How can a small protein grip a surface that mixes greasy side chains with charged ones and exposed backbone? Covering hydrophobic groups releases water, but every polar group covered along with them needs a new partner. That is the problem posed by this site on a CarD-like/TRCF RNAP-interacting domain-containing protein. All structures and outcomes here come from computed predictions of the interface, with no affinity measured.

Target sequence: MFQIDDNVVYPMHGVGIIKAIEEKEVLGEKQQYYVIKMLVGNMEVMIPAGKIVNSGIRPVTDIIALKQLMNIFQNGETDRLLPWKQRFKVNTDKIKTGKIQECTEVVRDLMRMKKEKALNTSERQMLNNAHEILISELGLMKGITENQIKSFC

Starting minibinder: EVLAMFRRGDRVTVVYREGDAVYFLIIRIDRIDILEEDLARAVRRRIRRLPDDDITLDEFQEWLRAQ

Predicted complex (target, then binder):
Amino acid sequence: MFQIDDNVVYPMHGVGIIKAIEEKEVLGEKQQYYVIKMLVGNMEVMIPAGKIVNSGIRPVTDIIALKQLMNIFQNGETDRLLPWKQRFKVNTDKIKTGKIQECTEVVRDLMRMKKEKALNTSERQMLNNAHEILISELGLMKGITENQIKSFC
Amino acid sequence: EVLAMFRRGDRVTVVYREGDAVYFLIIRIDRIDILEEDLARAVRRRIRRLPDDDITLDEFQEWLRAQ
Repeated sequence: MFQIDDNVVYPMHGVGIIKAIEEKEVLGEKQQYYVIKMLVGNMEVMIPAGKIVNSGIRPVTDIIALKQLMNIFQNGETDRLLPWKQRFKVNTDKIKTGKIQECTEVVRDLMRMKKEKALNTSERQMLNNAHEILISELGLMKGITENQIKSFC
Repeated sequence: EVLAMFRRGDRVTVVYREGDAVYFLIIRIDRIDILEEDLARAVRRRIRRLPDDDITLDEFQEWLRAQ
């Protein structure tokens, strides 16, 4: 259950703030809507309250998880056996989960590939998007330092 | 599915259905590129034909309810 001023993560879009909870009448039915102001893109999204549970929207990850995320990013193995199209689909599906560990793995793997060879346009766009989402959530962890954030860059 | 759109200044409000639910999105016209590809395409197609309206989201919801 979310309250006004909560920082939340919306899958695919990144960090937002619960700005309001408003009643709206849509097609003859009154429903409560969460109004979320997204930090990336300066957009507002209004989501029916009944859809929040299945939306994948979650609180910002607690800094306690930071050590695990750093280990995943730095020391995790990249599966290099899959063909490009399969890897791209796997990475797309991971980003769609909205899980910070999955997003971290996608950023890690694409950054490693970038060091070895140029990414194609789709891979570059995916990396840029996933990386911005990851950094924006990390920046909202209470107690995180600039050096800790930079370790993901 | 885009159900309706209206424009006010440099922002557009998009009302769209996904599954059995209706969502609202308010975004700058020059930032439509950050939307999912299918939604962005649908929004771009309609935006050239929108009049510049002064209505609020609440006024638009009243219009939807009356349909």

The binder's third strand pairs with the target strand carrying Glu44 and Met46, while its second helix lies against the target's Lys24 and Glu25. Substitutions are always in the binder, and each candidate is compared with the best design so far.

## Position 26

What does leucine in place of Ile26, in the third strand, do? The candidate is predicted to bind more weakly. The backbone hydrogen bond to target Glu44 survives, but the side chain shifts from target Met46 to Glu44, and binder Gln61 leaves target Lys24. Isoleucine's branching near the backbone may suit this strand better.

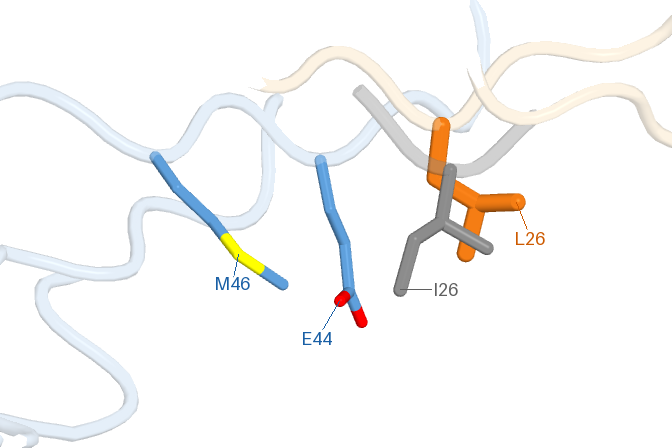
Leucine in place of Ile26 near target Glu44 and Met46, with the old side chain gray, the new one orange and target residues blue. These views use one predicted model apiece and draw its polar contacts as dashes; the discussion ignores those that don't recur across predictions.

## Positions 58 and 65

How does the second helix take serine in place of Asp58 and isoleucine in place of Arg65? The calculation disfavors the pair. Salt bridges to target Lys24 and Glu25 disappear, although Ile65 still rests against Glu25. Lost charge pairing is a plausible cause, but neither substitution can be blamed individually.

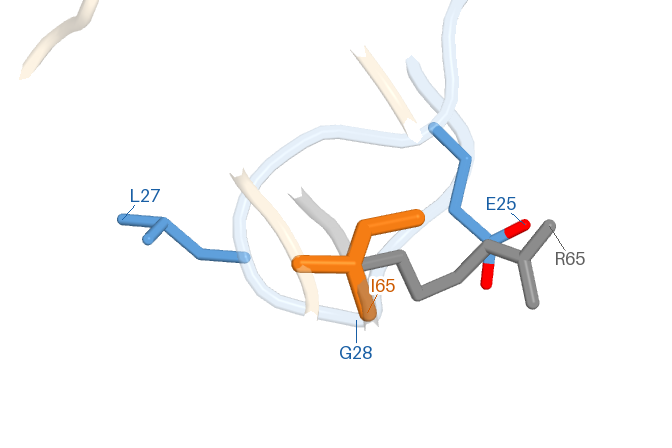
Isoleucine in place of Arg65, with target Glu25, Leu27 and Gly28.

## Position 24

What follows from isoleucine in place of Phe24, in the third strand? Predicted binding is about unchanged. The ring touches target Val26, Tyr33 and Met46, whereas isoleucine reaches only Met46, keeping the backbone hydrogen bond to it. Binder Gln61 also leaves target Lys24. The ring seems dispensable, but phenylalanine stays.

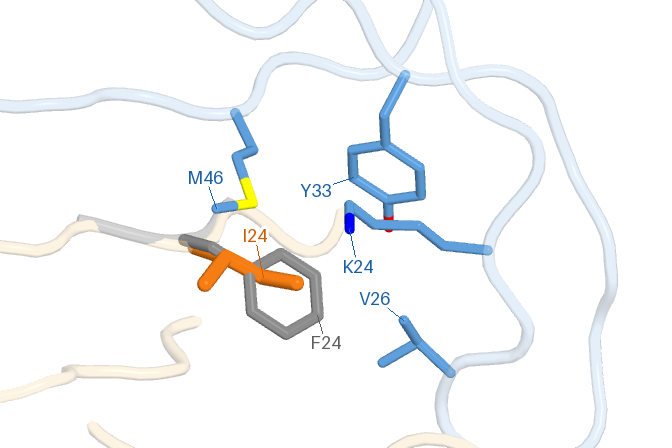
Isoleucine in place of Phe24, with target Lys24, Val26, Tyr33 and Met46.

## Positions 20 and 34

What about glycine in place of Asp20 and histidine in place of Ile34, both in loops? The predicted effect is neutral, and neither is kept. The salt bridge to target Lys51 goes, but binder Gly19 gains a backbone hydrogen bond to that lysine, perhaps compensating. Position 34 merely trades glancing contact with target Val40, Gly41 and Met43 for a brush with His13.

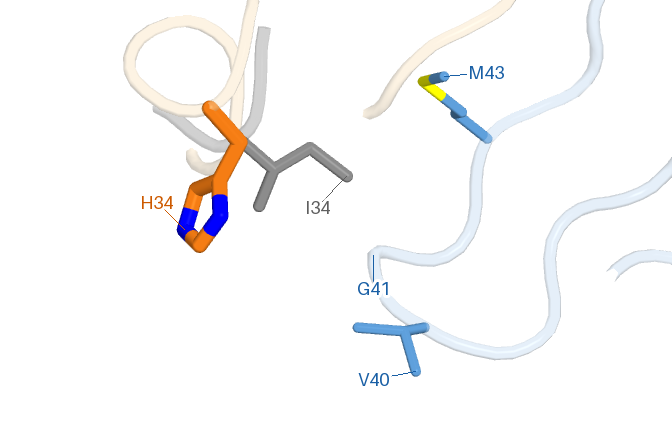
Histidine in place of Ile34, with target Val40, Gly41 and Met43.

## Position 61

How does leucine fare in place of Gln61, in the second helix? This candidate is predicted to bind more tightly and becomes the best design so far. Both side chains lie against target Lys24. Lysine has a long hydrocarbon stem beneath its charge, which leucine probably suits better than a polar amide does.

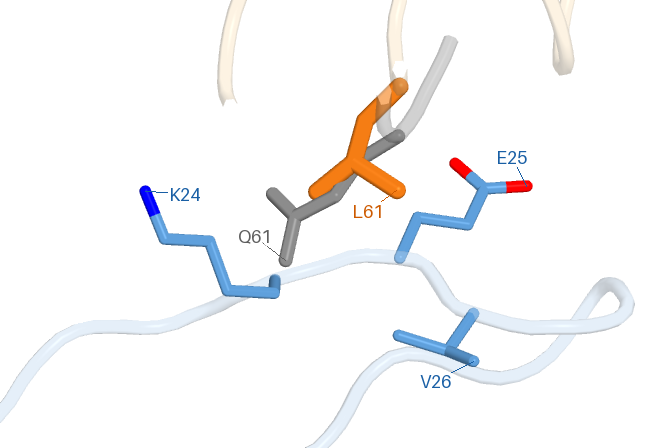
Leucine in place of Gln61, with target Lys24, Glu25 and Val26.

## Position 25

What comes of phenylalanine in place of Leu25, in the third strand? The calculation sees little difference, so leucine remains. Leucine now touches target Met43 and Val45, and the ring only Val45. Extra hydrophobic bulk apparently buys nothing here.

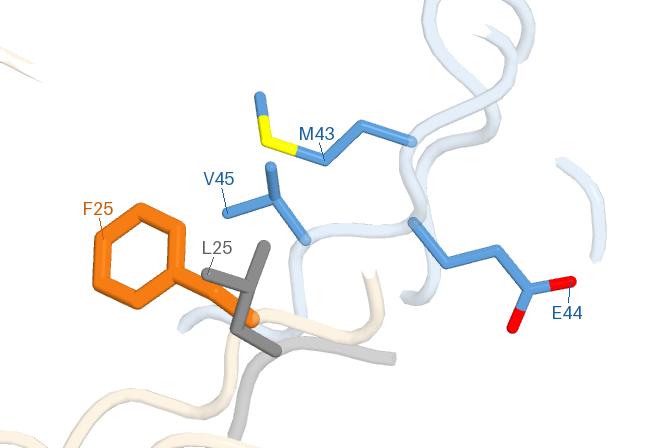
Phenylalanine in place of Leu25, with target Met43, Glu44 and Val45.

## Position 57

What happens with histidine in place of Leu57, in the second helix? By the model, the candidate is far less likely to bind. Leucine sits against target Met46, while histidine meets target Lys24 instead. A polar ring is probably a poor replacement for the greasy cover on that methionine.

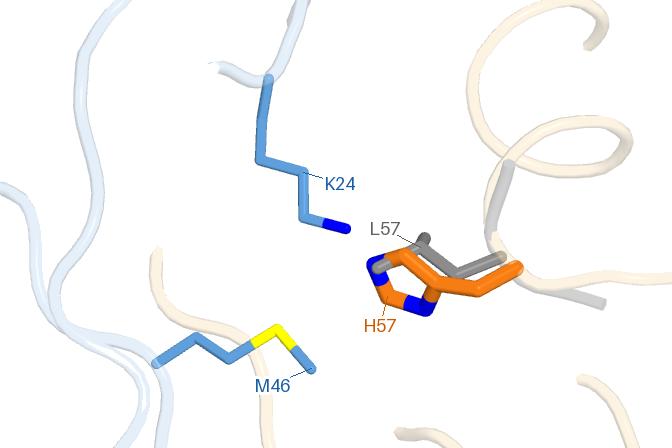
Histidine in place of Leu57, with target Lys24 and Met46.

## Position 36

Does serine in place of the loop residue Glu36 matter? Its predicted effect is negative. Neither side chain touches the target consistently, so the contacts leave this result unexplained.

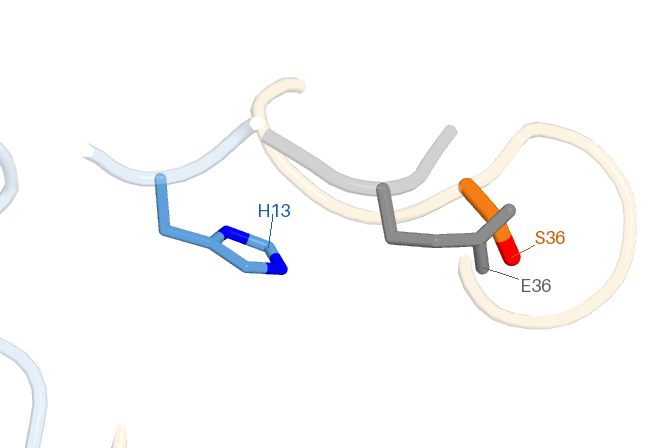
Serine in place of Glu36, with target His13.

## Position 58

What does isoleucine in place of Asp58 do? It is strongly disfavored by the calculation, which finds no reliable placement for the binder. Isoleucine cannot reproduce the salt bridge to target Lys24. Yet the earlier serine candidate also lacks that bridge and suffers less, so a bulky, branched group may be an added burden in this helix.

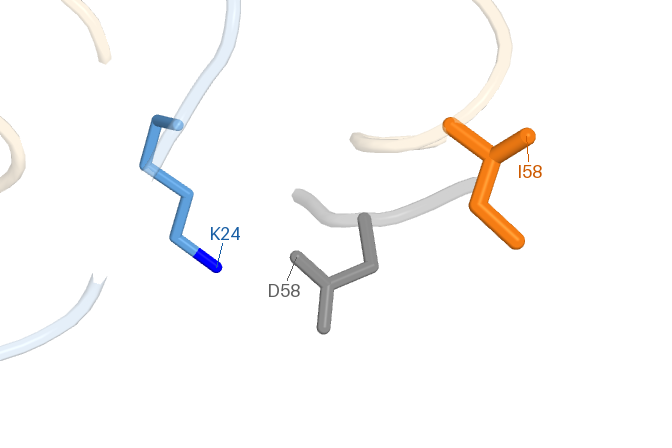
Isoleucine in place of Asp58, laid onto the earlier design's pose, with target Lys24.

## Positions 25 and 37

What results from lysine in place of Leu25 and proline in place of Glu37, in the first helix? The candidate is predicted to bind more tightly, and both substitutions carry forward. Lysine keeps leucine's contacts with target Met43 and Val45 and adds a hydrogen bond to target His13. Pro37 grazes target Met12, where glutamate had no lasting contact.

The neighboring loop engages too: binder Ile34 meets target Val40 and forms a backbone hydrogen bond to His13, and binder Glu36 rests on Met12. Lysine's reach and proline's rigidity could each contribute, and their shares cannot be separated.

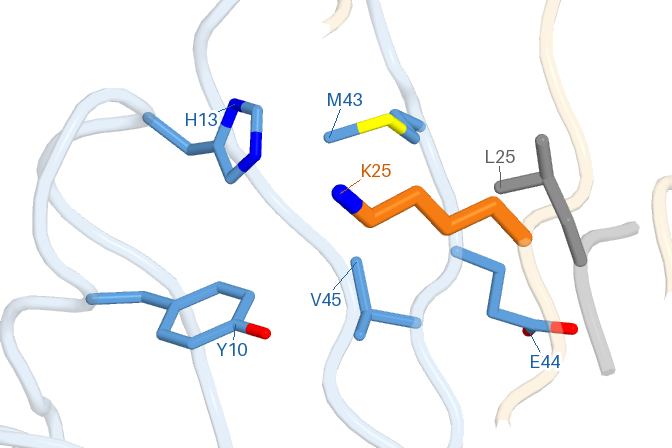
Lysine in place of Leu25, with target Tyr10, His13, Met43, Glu44 and Val45.

## Positions 31 and 36

How does that loop respond to threonine in place of Arg31 and valine in place of Glu36? Predicted binding is much weaker. Position 31 loses its salt bridge to target Glu132 and most of its contact with Gly41, while position 36 leaves target Met12 and only skims Met43. Binder Leu35 reaches Gly41, but the hydrogen bonds to target His13 vanish, as does binder Lys25's contact with Met43. The pair seems to unseat the loop.

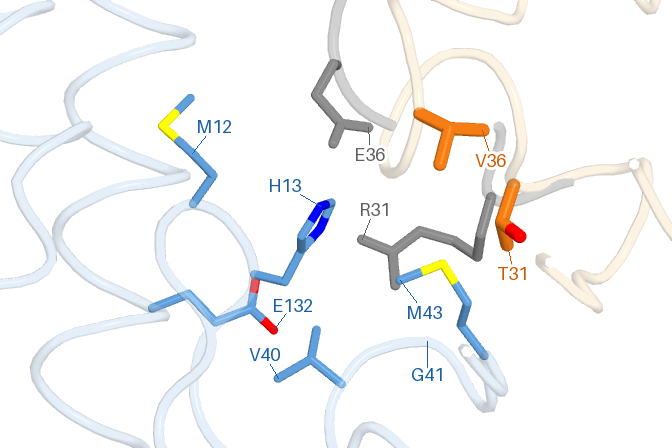
Threonine in place of Arg31 and valine in place of Glu36, with target Met12, His13, Val40, Gly41, Met43 and Glu132.

## Position 24 with tyrosine

What does tyrosine in place of Phe24 change? The calculation disfavors it. The ring keeps its contacts with target Val26, Tyr33 and Met46, and the backbone hydrogen bond holds, but binder Leu61 comes off target Lys24. The added hydroxyl may crowd this largely nonpolar patch.

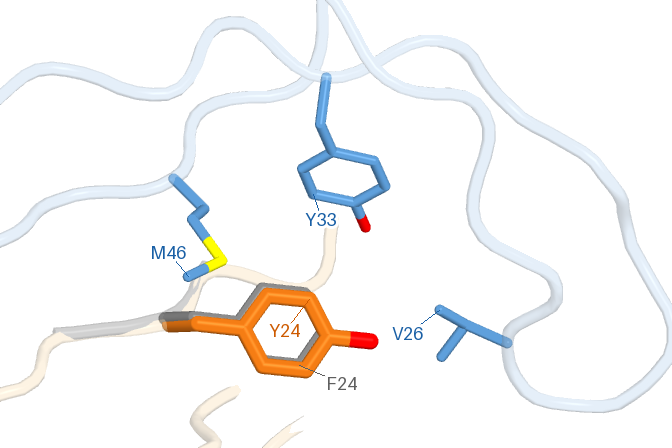
Tyrosine in place of Phe24, with target Val26, Tyr33 and Met46.

## Position 24 with isoleucine

What does isoleucine in place of Phe24 do now that Lys25, Pro37 and Leu61 are in the binder? The predicted effect is positive, making this the best design so far. As before, isoleucine keeps only the packing and backbone bond with target Met46. This time binder Leu61 reaches target Val26, and binder Leu3 and Leu64 meet target Leu27. The smaller side chain may let these leucines close in, an opportunity the earlier design with Gln61 perhaps could not use.

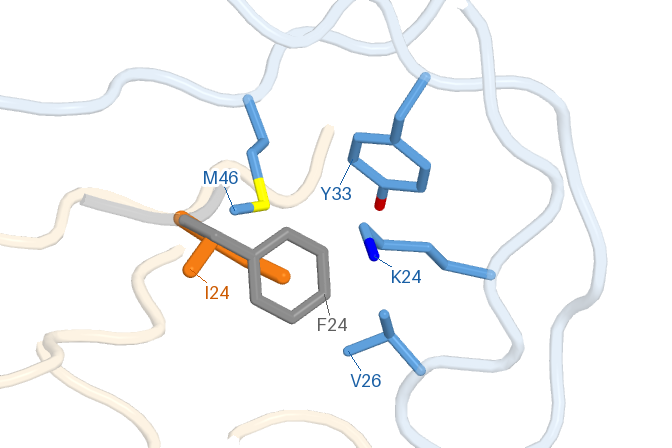
Isoleucine in place of Phe24, with target Lys24, Val26, Tyr33 and Met46.

## Position 26 with alanine

What is the effect of alanine in place of Ile26? The candidate is predicted to bind far more weakly, and in a different pose. Isoleucine by now both packs against target Glu44 and bonds to its backbone, whereas alanine's backbone pairs with target Asn42. Taken with the leucine result, this suggests that both size and shape help seat the strand.

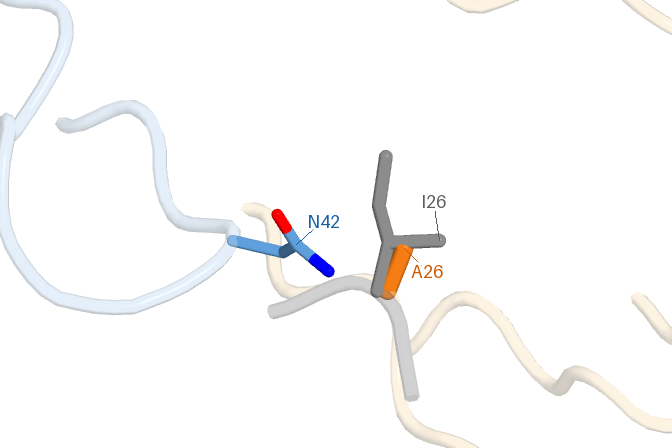
Alanine in place of Ile26, with the old binder laid onto the new pose, near target Asn42.

## Position 28

How about histidine in place of Arg28, in the third strand? By the model, binding becomes less likely. Arginine only grazes target Gly41, while histidine presses on target Met43, and binder Arg11 gains packing on target Asn42. However, binder Lys25 abandons target His13 and Met43 for Tyr10, and binder Ile34 loses its bond to His13. The new contacts apparently fail to repay those they displace.

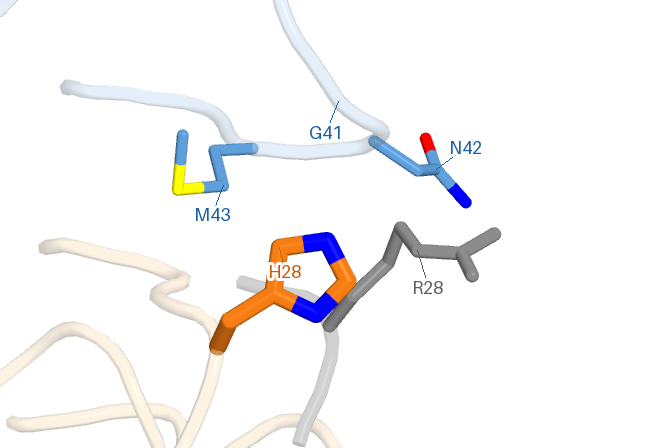
Histidine in place of Arg28, with target Gly41, Asn42 and Met43.

## Position 23

What does histidine in place of Tyr23, in the same strand, bring? The predicted effect is strongly negative, and no trustworthy pose emerges. Tyrosine lies against target Ile47 and Pro48, and aromatic faces pack well on proline. The smaller, more polar histidine probably cannot cover this patch.

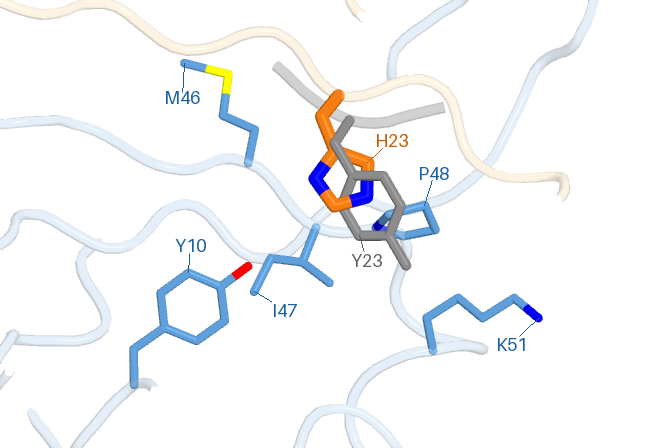
Histidine in place of Tyr23, laid onto the earlier design's pose, with target Tyr10, Met46, Ile47, Pro48 and Lys51.

## What this target wants

The best design overall carries Ile24, Lys25, Pro37 and Leu61. It is predicted to bind much more tightly than the starting design, with a confidently modelled interface.

Final sequence: EVLAMFRRGDRVTVVYREGDAVYIKIIRIDRIDILEPDLARAVRRRIRRLPDDDITLDEFLEWLRAQ

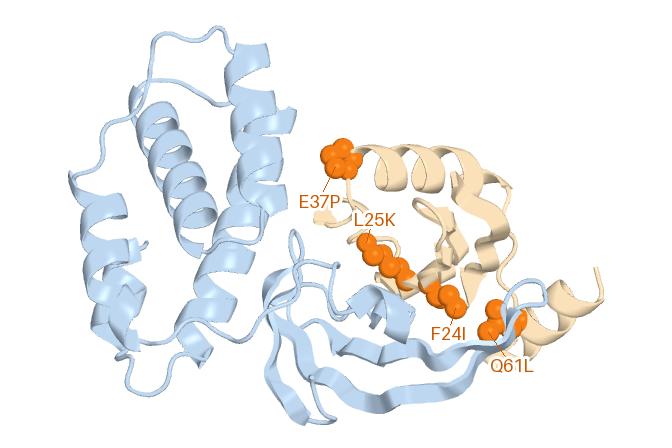
The final complex, with the target pale blue, the binder pale orange and side chains that differ from the start as orange spheres.

The predictions favor a binder strand paired with the backbone of target Glu44 and Met46. Along it they favor tyrosine at 23 over target Ile47 and Pro48, isoleucine at 26, and isoleucine at 24 once the other retained substitutions are present. Lysine at 25, tested together with proline at 37, offers a greasy stem for target Met43 and Val45 and a polar tip for His13.

In the second helix, they favor leucines at 57 and 61, against target Met46 and Val26. Around the rim, the favored design pairs binder Asp58, Arg65 and Arg31 with target Lys24, Glu25 and Glu132, though the arginines are tested only in double substitutions.

The calculations argue against histidine at binder positions 23, 28 or 57, tyrosine at 24, leucine or alanine at 26, isoleucine at 58, serine at 36, and changes that break the hydrogen bonds to target His13.